Side-chain preferences of a nanobody interface on a bacterial protein

A cysteine on one of the target's helices marked the site studied here, with aliphatic side chains around it and an acidic loop nearby. The target was a bacterial large polyvalent protein associated domain-containing protein, possibly a single domain of it, and the binder was a nanobody (VHH). All structures and binding outcomes were predicted by computation, and none was measured.

Target sequence: MKYTLKVIEPTPWSFTIEFDEDKAKHNGYDIQTLYDYTDRNVSRYGCVRIAQGTWKAADGKEVESQCLALSLLSRAGWVMRNIKSMTAFEDDCDEQVDYLDVLRRNNPERLYA

Starting nanobody: EVQLVESGGGLVQPGGSLRLSCAASGFTIRLSIMSWVRQAPGKGLEWIGRISSLGTTKYNPSLQSLVTISRDNSKNTLYLQMNSLRAEDTATYYCARQLTSKSPFDYWGQGTTVTVSS

Folding the sequences together gives this model.
């Protein structure tokens, strides 16, 4: 079954992970399992899933919570091998952060072909 | 104990460039929102810009063409690059930490003074 991300309005201190279904299939991963394991991993920083593929950072510790969650995920091979996009909103929803672009500039070693 | 120590100020000629540093201790700048603020003699505080924990920057529109904020997370240090300096840029420059981009600053440095004079 093809996983479809729910479209939601820009939400302060949220981030969205989109896995590439074709990459996940070729790498031997179940795409729903990838989303659920992401949820388990970021929940330890207080992130709460607000839609499939989207989490909101912990109330009261938004900056630290979002940063630690994205840092954790960007270091995980099971995430980065299968990633299509990785985006975030900070407290200002006027501009969406393209976190993969941040990584290309600062930590290209975390990106897979 | 949180400390912020600015350095790199001094006398510079009009049209010149200068890079200020802000060494942080007692917390991790990577997990923080950090701002630069300045105060010209006899004037109020002017916000220059900030860098978020994700590395995104925002600037006071009146200064955005003249300044660049960056950081070196391995040195726990924040930077302000200033170019095309003019006499009106004479001020004491402070770095400051905040919880969110809309929160008051909870810690400030002691400041470093930049004088632009021919």
């Amino acid at each position: 079954m093809k996983y479809t991300l729910k479209v939601i309005e820009p939400t302060p201190w949220s981030f969205t992970i989109e896995f590439d279904e074709d990459k996940a299939k070729h790498n031997g991963y179940d795409i729903q399992t990838l989303y659920d394991y992401t949820d388990r991993n970021v929940s330890r920083y207080g992130c709460v899933r607000i839609a499939q593929g989207t989490w909101k950072a912990a109330d009261g510790k938004e900056v630290e919570s979002q940063c630690l969650a994205l840092s954790l995920l960007s270091r995980a091979g099971w995430v980065m091998r299968n990633i299509k996009s990785m985006t975030a909103f900070e407290d200002d929803c006027d501009e969406q952060v393209d976190y993969l672009d941040v990584l290309r500039r600062n930590n290209p070693e975390r990106l897979y072909a | 104990e949180v400390q912020l120590v600015e350095s790199g100020g001094g006398l510079v000629q009009p049209g010149g460039s200068l890079r200020l540093s802000c060494a942080a201790s007692g917390f991790t700048i990577r997990l923080s929102i950090m701002s630069w603020v300045r105060q010209a003699p006899g004037k109020g505080l002017e916000w220059i810009g900030r860098i978020s924990s994700l590395g995104t920057t925002k600037y006071n529109p009146s200064l955005q063409s003249l300044v660049t904020i960056s950081r070196d997370n391995s040195k726990n240090t924040l930077y302000l690059q200033m170019n095309s300096l003019r006499a009106e840029d004479t001020a004491t420059y402070y770095c400051a930490r905040q919880l969110t981009s809309k929160s008051p600053f909870d810690y400030w440095g002691q400041g470093t003074t930049v004088t632009v004079s021919s």

Residues were numbered sequentially along each chain, without an antibody numbering scheme. In the starting model, the nanobody's CDR1 lay against the target helix around Cys67, CDR2 reached from there to Glu90 and Asp92 of the acidic loop, and CDR3 met Asp91. Each design was made by editing the best nanobody so far, called the reference, and was compared with it.

The first edit, Leu31 to Ser in CDR1, made the modelled interaction far weaker. The leucine had rested on target Cys67 and Leu68, whereas with serine no reliable binding pose was found. A small hydroxyl side chain probably could not cover this nonpolar patch.

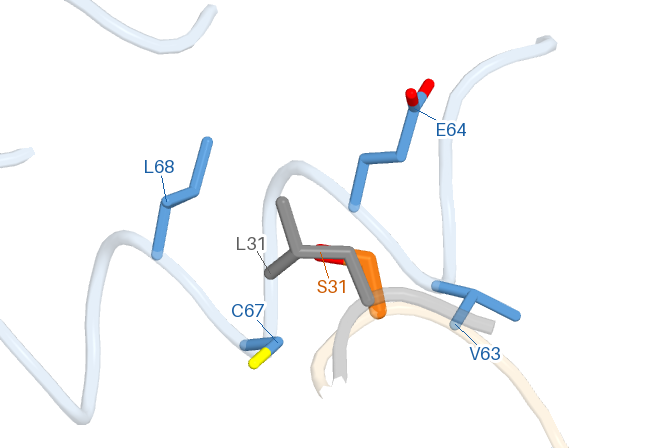
Leu31 to Ser beside target Val63, Glu64, Cys67 and Leu68, with the old side chain in gray, the new one in orange and target residues in blue. Only one of the repeated predictions is pictured each time, with dashes for its possible hydrogen bonds; only those that persist from model to model count as bonds in the text.

Leu31 to Phe, together with Ser32 to Phe, left predicted affinity about level. Phe31 retained target Cys67 and Leu68 and also reached Glu64. Ser32 had only grazed target Val63, and Phe32 found no consistent partner. Meanwhile, binder Ile33 lost contact with Val63 and binder Ser53 with Cys67, so gains and losses may have cancelled. The starting design remained the reference.

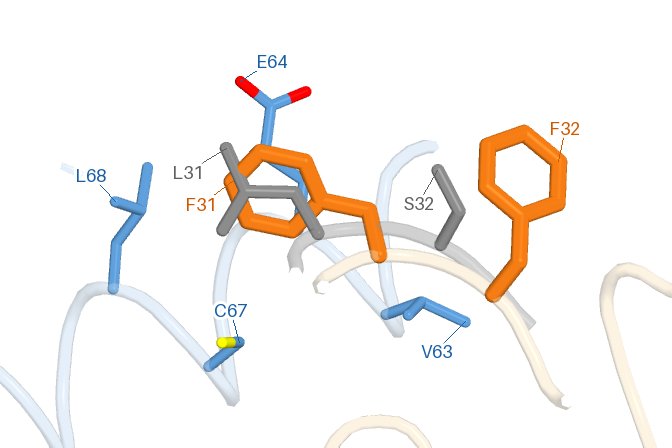
Leu31 to Phe and Ser32 to Phe, with target Val63, Glu64, Cys67 and Leu68.

With Leu31 to Lys, predicted affinity fell sharply. The nanobody could no longer be placed with confidence. Although lysine has a long aliphatic stem, its charged tip was presumably a poor match for the surface of target Cys67 and Leu68 that leucine had covered.

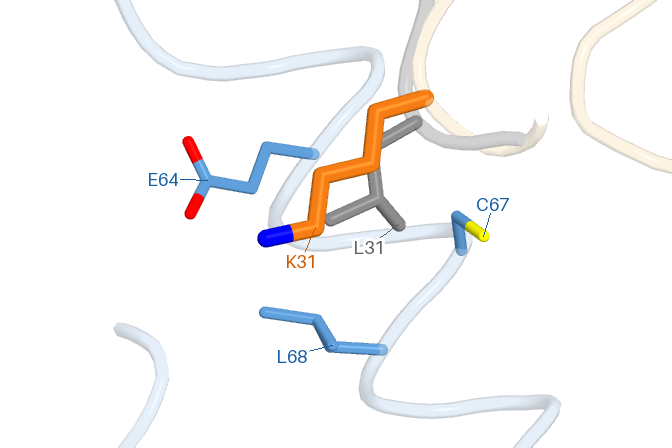
Leu31 to Lys, with target Glu64, Cys67 and Leu68.

A design combining Leu31 to Asn with Ser101 to His scored far below the reference. It yielded no dependable pose. Besides putting another polar group against the target helix, it removed the CDR3 serine that had hydrogen-bonded to target Asp91. Either edit, or both, could have caused the loss.

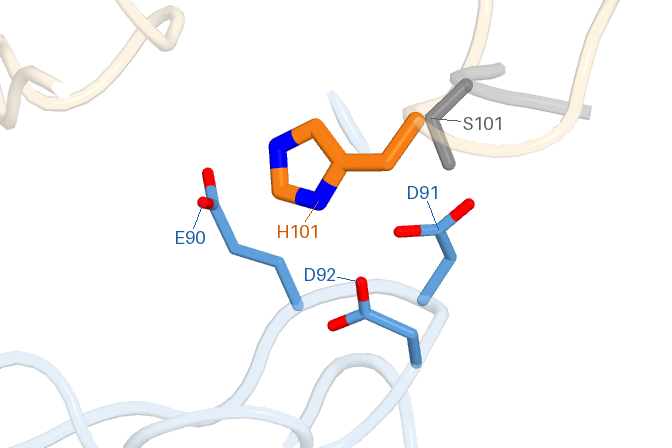
Ser101 to His, with target Glu90, Asp91 and Asp92.

Ser52 to Asp, in CDR2, greatly weakened the modelled interaction. The serine had formed a hydrogen bond with target Glu90, and the edited nanobody had no convincing placement. Exchanging a hydroxyl donor for a carboxylate probably turned that attraction into repulsion.

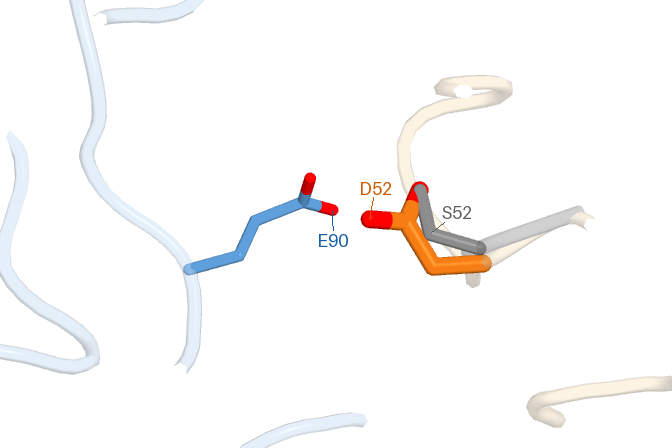
Ser52 to Asp, laid onto the earlier design's pose, with target Glu90.

When Leu31 to Phe was paired with Ile33 to Phe, predicted affinity rose. Phe31 again lay across target Glu64, Cys67 and Leu68. Where Ile33 had touched target Val63, Phe33 settled against Trp13, on a strand, and Glu90. Binder Thr100 gained a hydrogen bond to target Asp91, while CDR2 gave up the contact of Ser53 with Cys67, the hydrogen bond of Thr56 to Glu90 and the salt bridge of Lys58 to Asp92. Since Phe31 had brought no net gain in its earlier pairing, aromatic packing between Phe33 and the tryptophan was a plausible explanation, although that edit was not tested alone. Both phenylalanines entered the new reference.

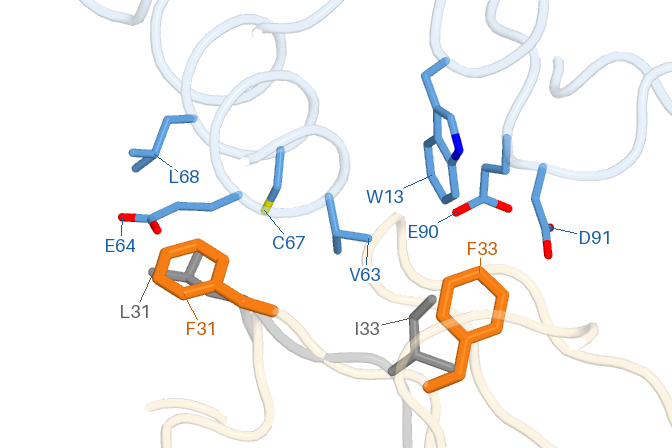
Leu31 to Phe and Ile33 to Phe, with target Trp13, Val63, Glu64, Cys67, Leu68, Glu90 and Asp91.

Phe33 to Leu with Thr100 to Ser lowered predicted affinity. Leu33 made no lasting contact in place of the ring's packing against target Trp13 and Glu90. Ser100 kept the hydrogen bond to target Asp91 but, lacking threonine's methyl group, no longer touched Trp13. A backbone hydrogen bond between binder Lys102 and Asp91 also disappeared. Both smaller side chains had withdrawn from the tryptophan, which suggested that covering it was useful.

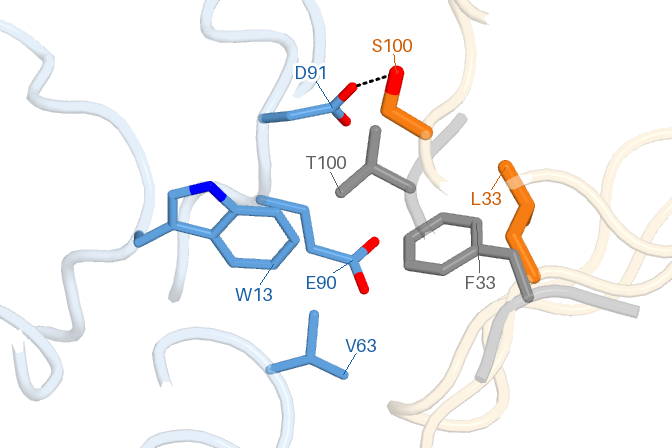
Phe33 to Leu and Thr100 to Ser, with target Trp13, Val63, Glu90 and Asp91.

The single edit Phe31 to Arg scored below the reference. Arginine retained target Leu68 but lost Glu64 and Cys67, and a new backbone hydrogen bond between binder Leu54 and target Glu90 did not make up the difference. No salt bridge formed with Glu64, so that glutamate seemed to serve position 31 mainly as a packing surface.

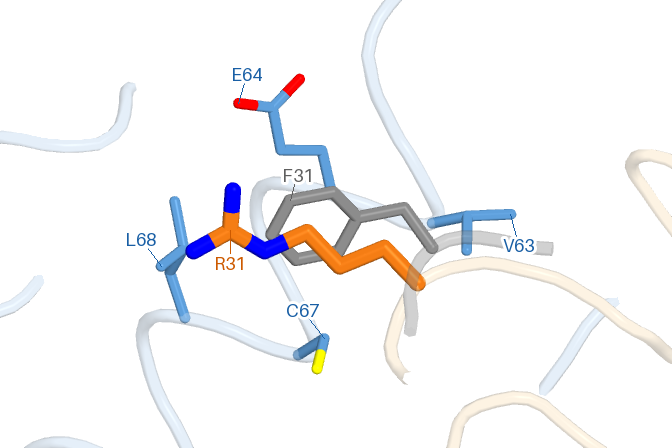
Phe31 to Arg, with target Val63, Glu64, Cys67 and Leu68.

After Phe31 to Ala and Ser52 to Tyr, the modelled interaction was much weaker. No trustworthy pose emerged. Alanine removed most of the side chain that had covered the target helix, and tyrosine may have been too bulky for the place where serine had bonded to target Glu90. Their contributions could not be separated.

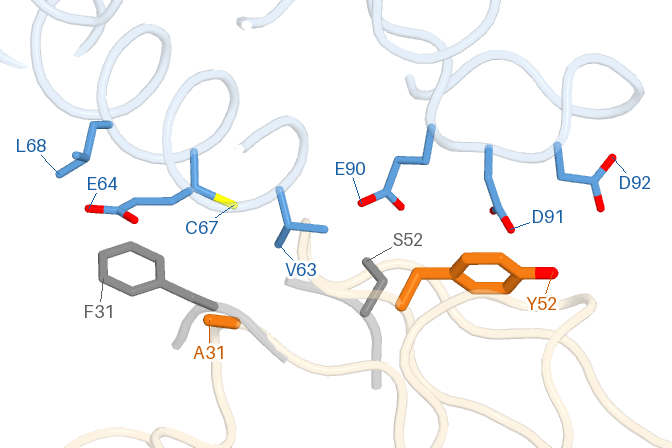
Phe31 to Ala and Ser52 to Tyr, with target Val63, Glu64, Cys67, Leu68, Glu90, Asp91 and Asp92.

Predicted affinity fell when Phe31 to Val was combined with Thr100 to Gln. Valine held target Glu64 and Cys67 but did not reach Leu68. Gln100 still lay against target Trp13 and Asp91, with its hydrogen bond now directed to the tryptophan instead of the aspartate, and binder Phe33 gained contact with target Val63. The cost may have come from reduced coverage of the helix, the redirected bond, or both.

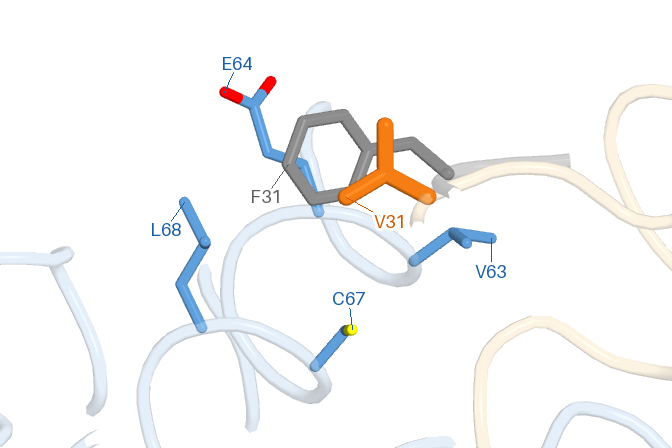
Phe31 to Val, with target Val63, Glu64, Cys67 and Leu68.

Arg30 to Lys and Ser101 to Tyr together scored far below the reference. Lysine reproduced arginine's arrangement, touching target Cys67, hydrogen-bonding to Ser71 and holding a positive charge near Arg75. Tyr101 preserved the backbone hydrogen bond to target Asp91 and leaned on Asp92, but lost the side-chain bond to Asp91. This made the tyrosine the likelier cause, though neither edit was isolated.

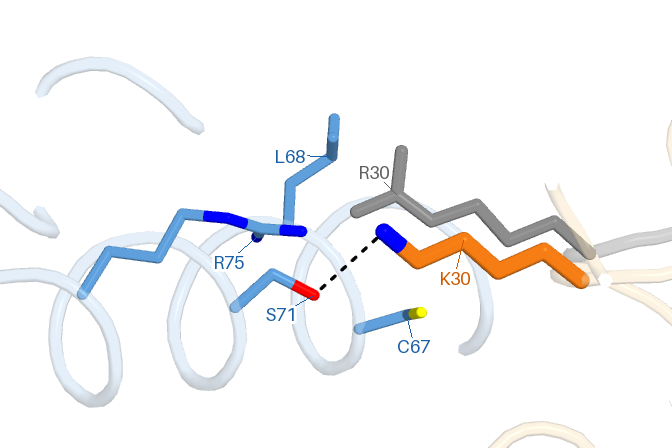
Arg30 to Lys, with target Cys67, Leu68, Ser71 and Arg75.

Arg30 to Met and Thr56 to Ser made the modelled interaction stronger. Methionine stayed against target Cys67 and gave up the hydrogen bond to Ser71, but it also removed the positive charge beside Arg75. Ser56 touched target Val97 just as threonine had. Relief of charge repulsion was therefore the simplest reading, although the serine may have contributed. Both edits were carried forward.

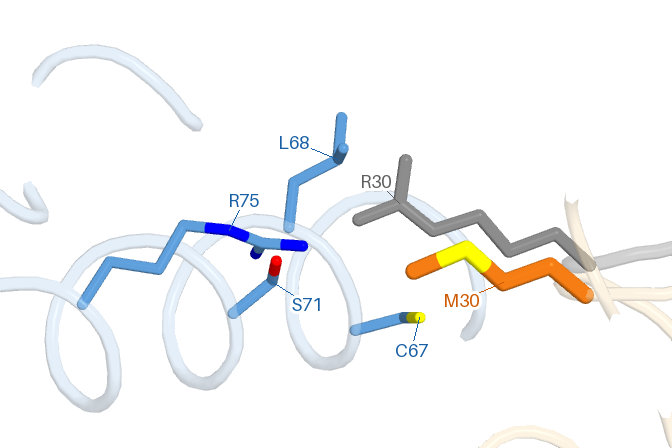
Arg30 to Met, with target Cys67, Leu68, Ser71 and Arg75.

The reversion Phe31 to Leu left predicted affinity essentially unchanged. Leucine maintained contact with target Glu64 and Cys67 while losing Leu68. A sizeable hydrophobic side chain thus appeared sufficient here, with no strict need for a ring or for the Leu68 contact. The reference kept Phe31.

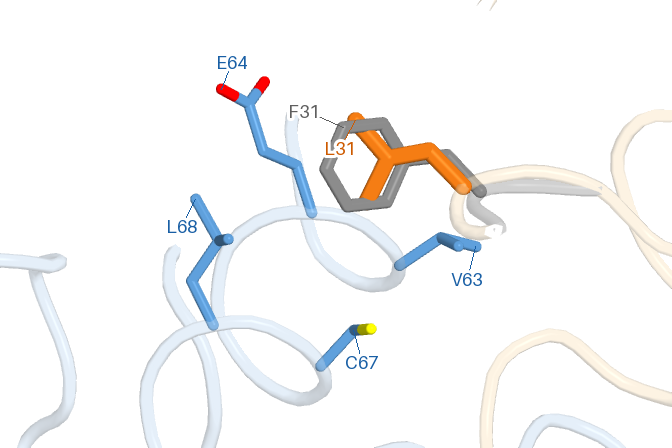
Phe31 to Leu, with target Val63, Glu64, Cys67 and Leu68.

With Met30 to Leu and Ser52 to Lys, predicted affinity dropped steeply. Leu30 only brushed target Cys67. Lys52 formed salt bridges with target Asp91 and Glu95, but lay against Glu90 without serine's hydrogen bond. Binder Phe33 shifted from Trp13 and Glu90 to Asp91, and binder Lys58 lost its packing against Glu95. Complementary charge apparently could not repay the disturbed packing, to which either edit may have contributed.

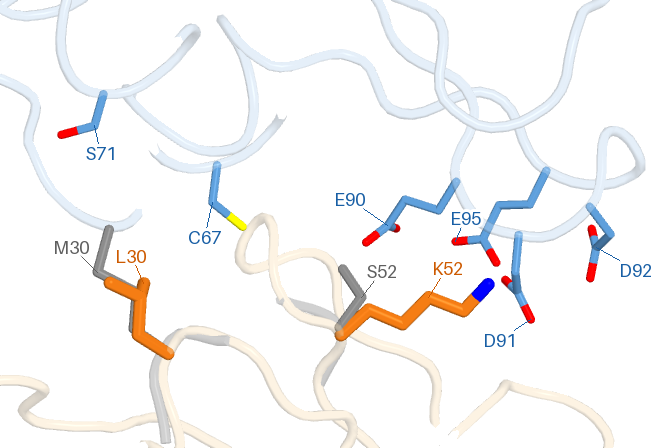
Met30 to Leu and Ser52 to Lys, with target Cys67, Ser71, Glu90, Asp91, Asp92 and Glu95.

Ser53 to Pro, in CDR2, scored above the reference. The serine had by now been hydrogen-bonding to target Glu90, whereas proline rested on Val63, which binder Phe31 also came to touch. In CDR3, Thr100 lost its contact with target Trp13 and its hydrogen bond to Asp91, and Lys102 lost its backbone bond to Asp91. Better burial of Val63, perhaps helped by a stiffer loop, seemed to outweigh these losses. This design became the reference.

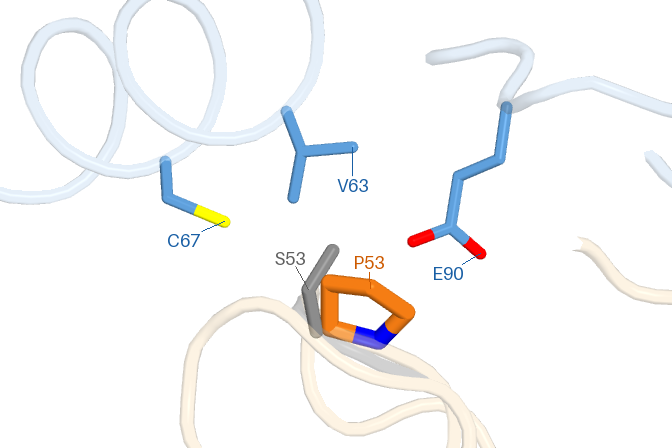
Ser53 to Pro, with target Val63, Cys67 and Glu90.

Phe31 to Leu and Phe33 to Ile, which restored the starting residues at those positions, made the modelled interaction far weaker. Leu31 touched target Val63 and Glu64 but no longer Cys67, and Ile33 found no stable replacement for the contacts with Trp13 and Glu90. Because Phe31 to Leu alone had been neutral, loss of the ring at position 33 was the probable cause, with the caveat that the earlier comparison lacked Pro53.

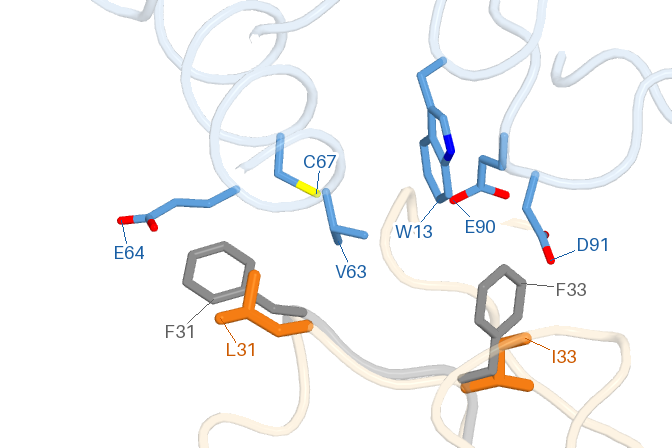
Phe31 to Leu and Phe33 to Ile, with target Trp13, Val63, Glu64, Cys67, Glu90 and Asp91.

The best design overall carried Arg30 to Met, Leu31 to Phe, Ile33 to Phe, Ser53 to Pro and Thr56 to Ser. It scored far above the starting nanobody, and its interface was predicted with confidence.

Final nanobody: EVQLVESGGGLVQPGGSLRLSCAASGFTIMFSFMSWVRQAPGKGLEWIGRISPLGSTKYNPSLQSLVTISRDNSKNTLYLQMNSLRAEDTATYYCARQLTSKSPFDYWGQGTTVTVSS

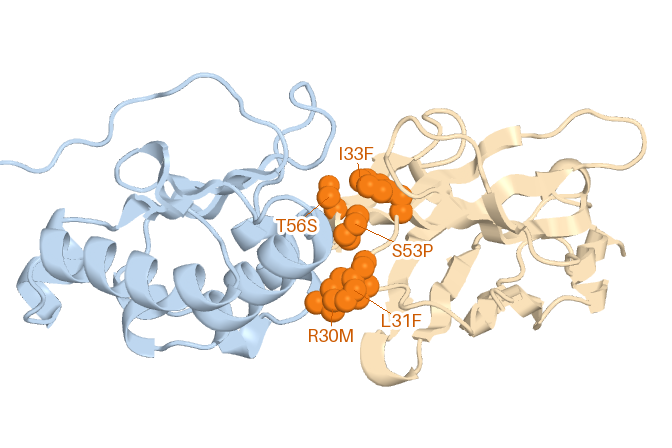
The whole final complex, with the target in pale blue, the binder in pale orange and side chains that differ from the start as orange spheres.

Taken together, the predictions favored hydrophobic cover for the target helix: uncharged Met at binder position 30 against Cys67, Phe or Leu at 31, and Pro at 53 against Val63. At position 33 they favored Phe, which reached target Trp13 and Glu90 where Leu and Ile did not. Along the acidic loop they favored small hydrogen-bond donors, with binder Ser52 facing Glu90 and Ser101 facing Asp91, while Ser56 lay against Val97. Binder Leu54 nestled among target Gln66, Cys67, Leu70, Glu90, Val97 and Tyr99, and binder Arg50 and Lys58 formed salt bridges with Glu95, but these binder positions were never edited. The predictions argued against small polar or positively charged residues at 31 and a carboxylate at 52. Less directly, through paired edits, they also disfavored bulky side chains at 52 and 101 and a positive charge at 30 beside target Arg75.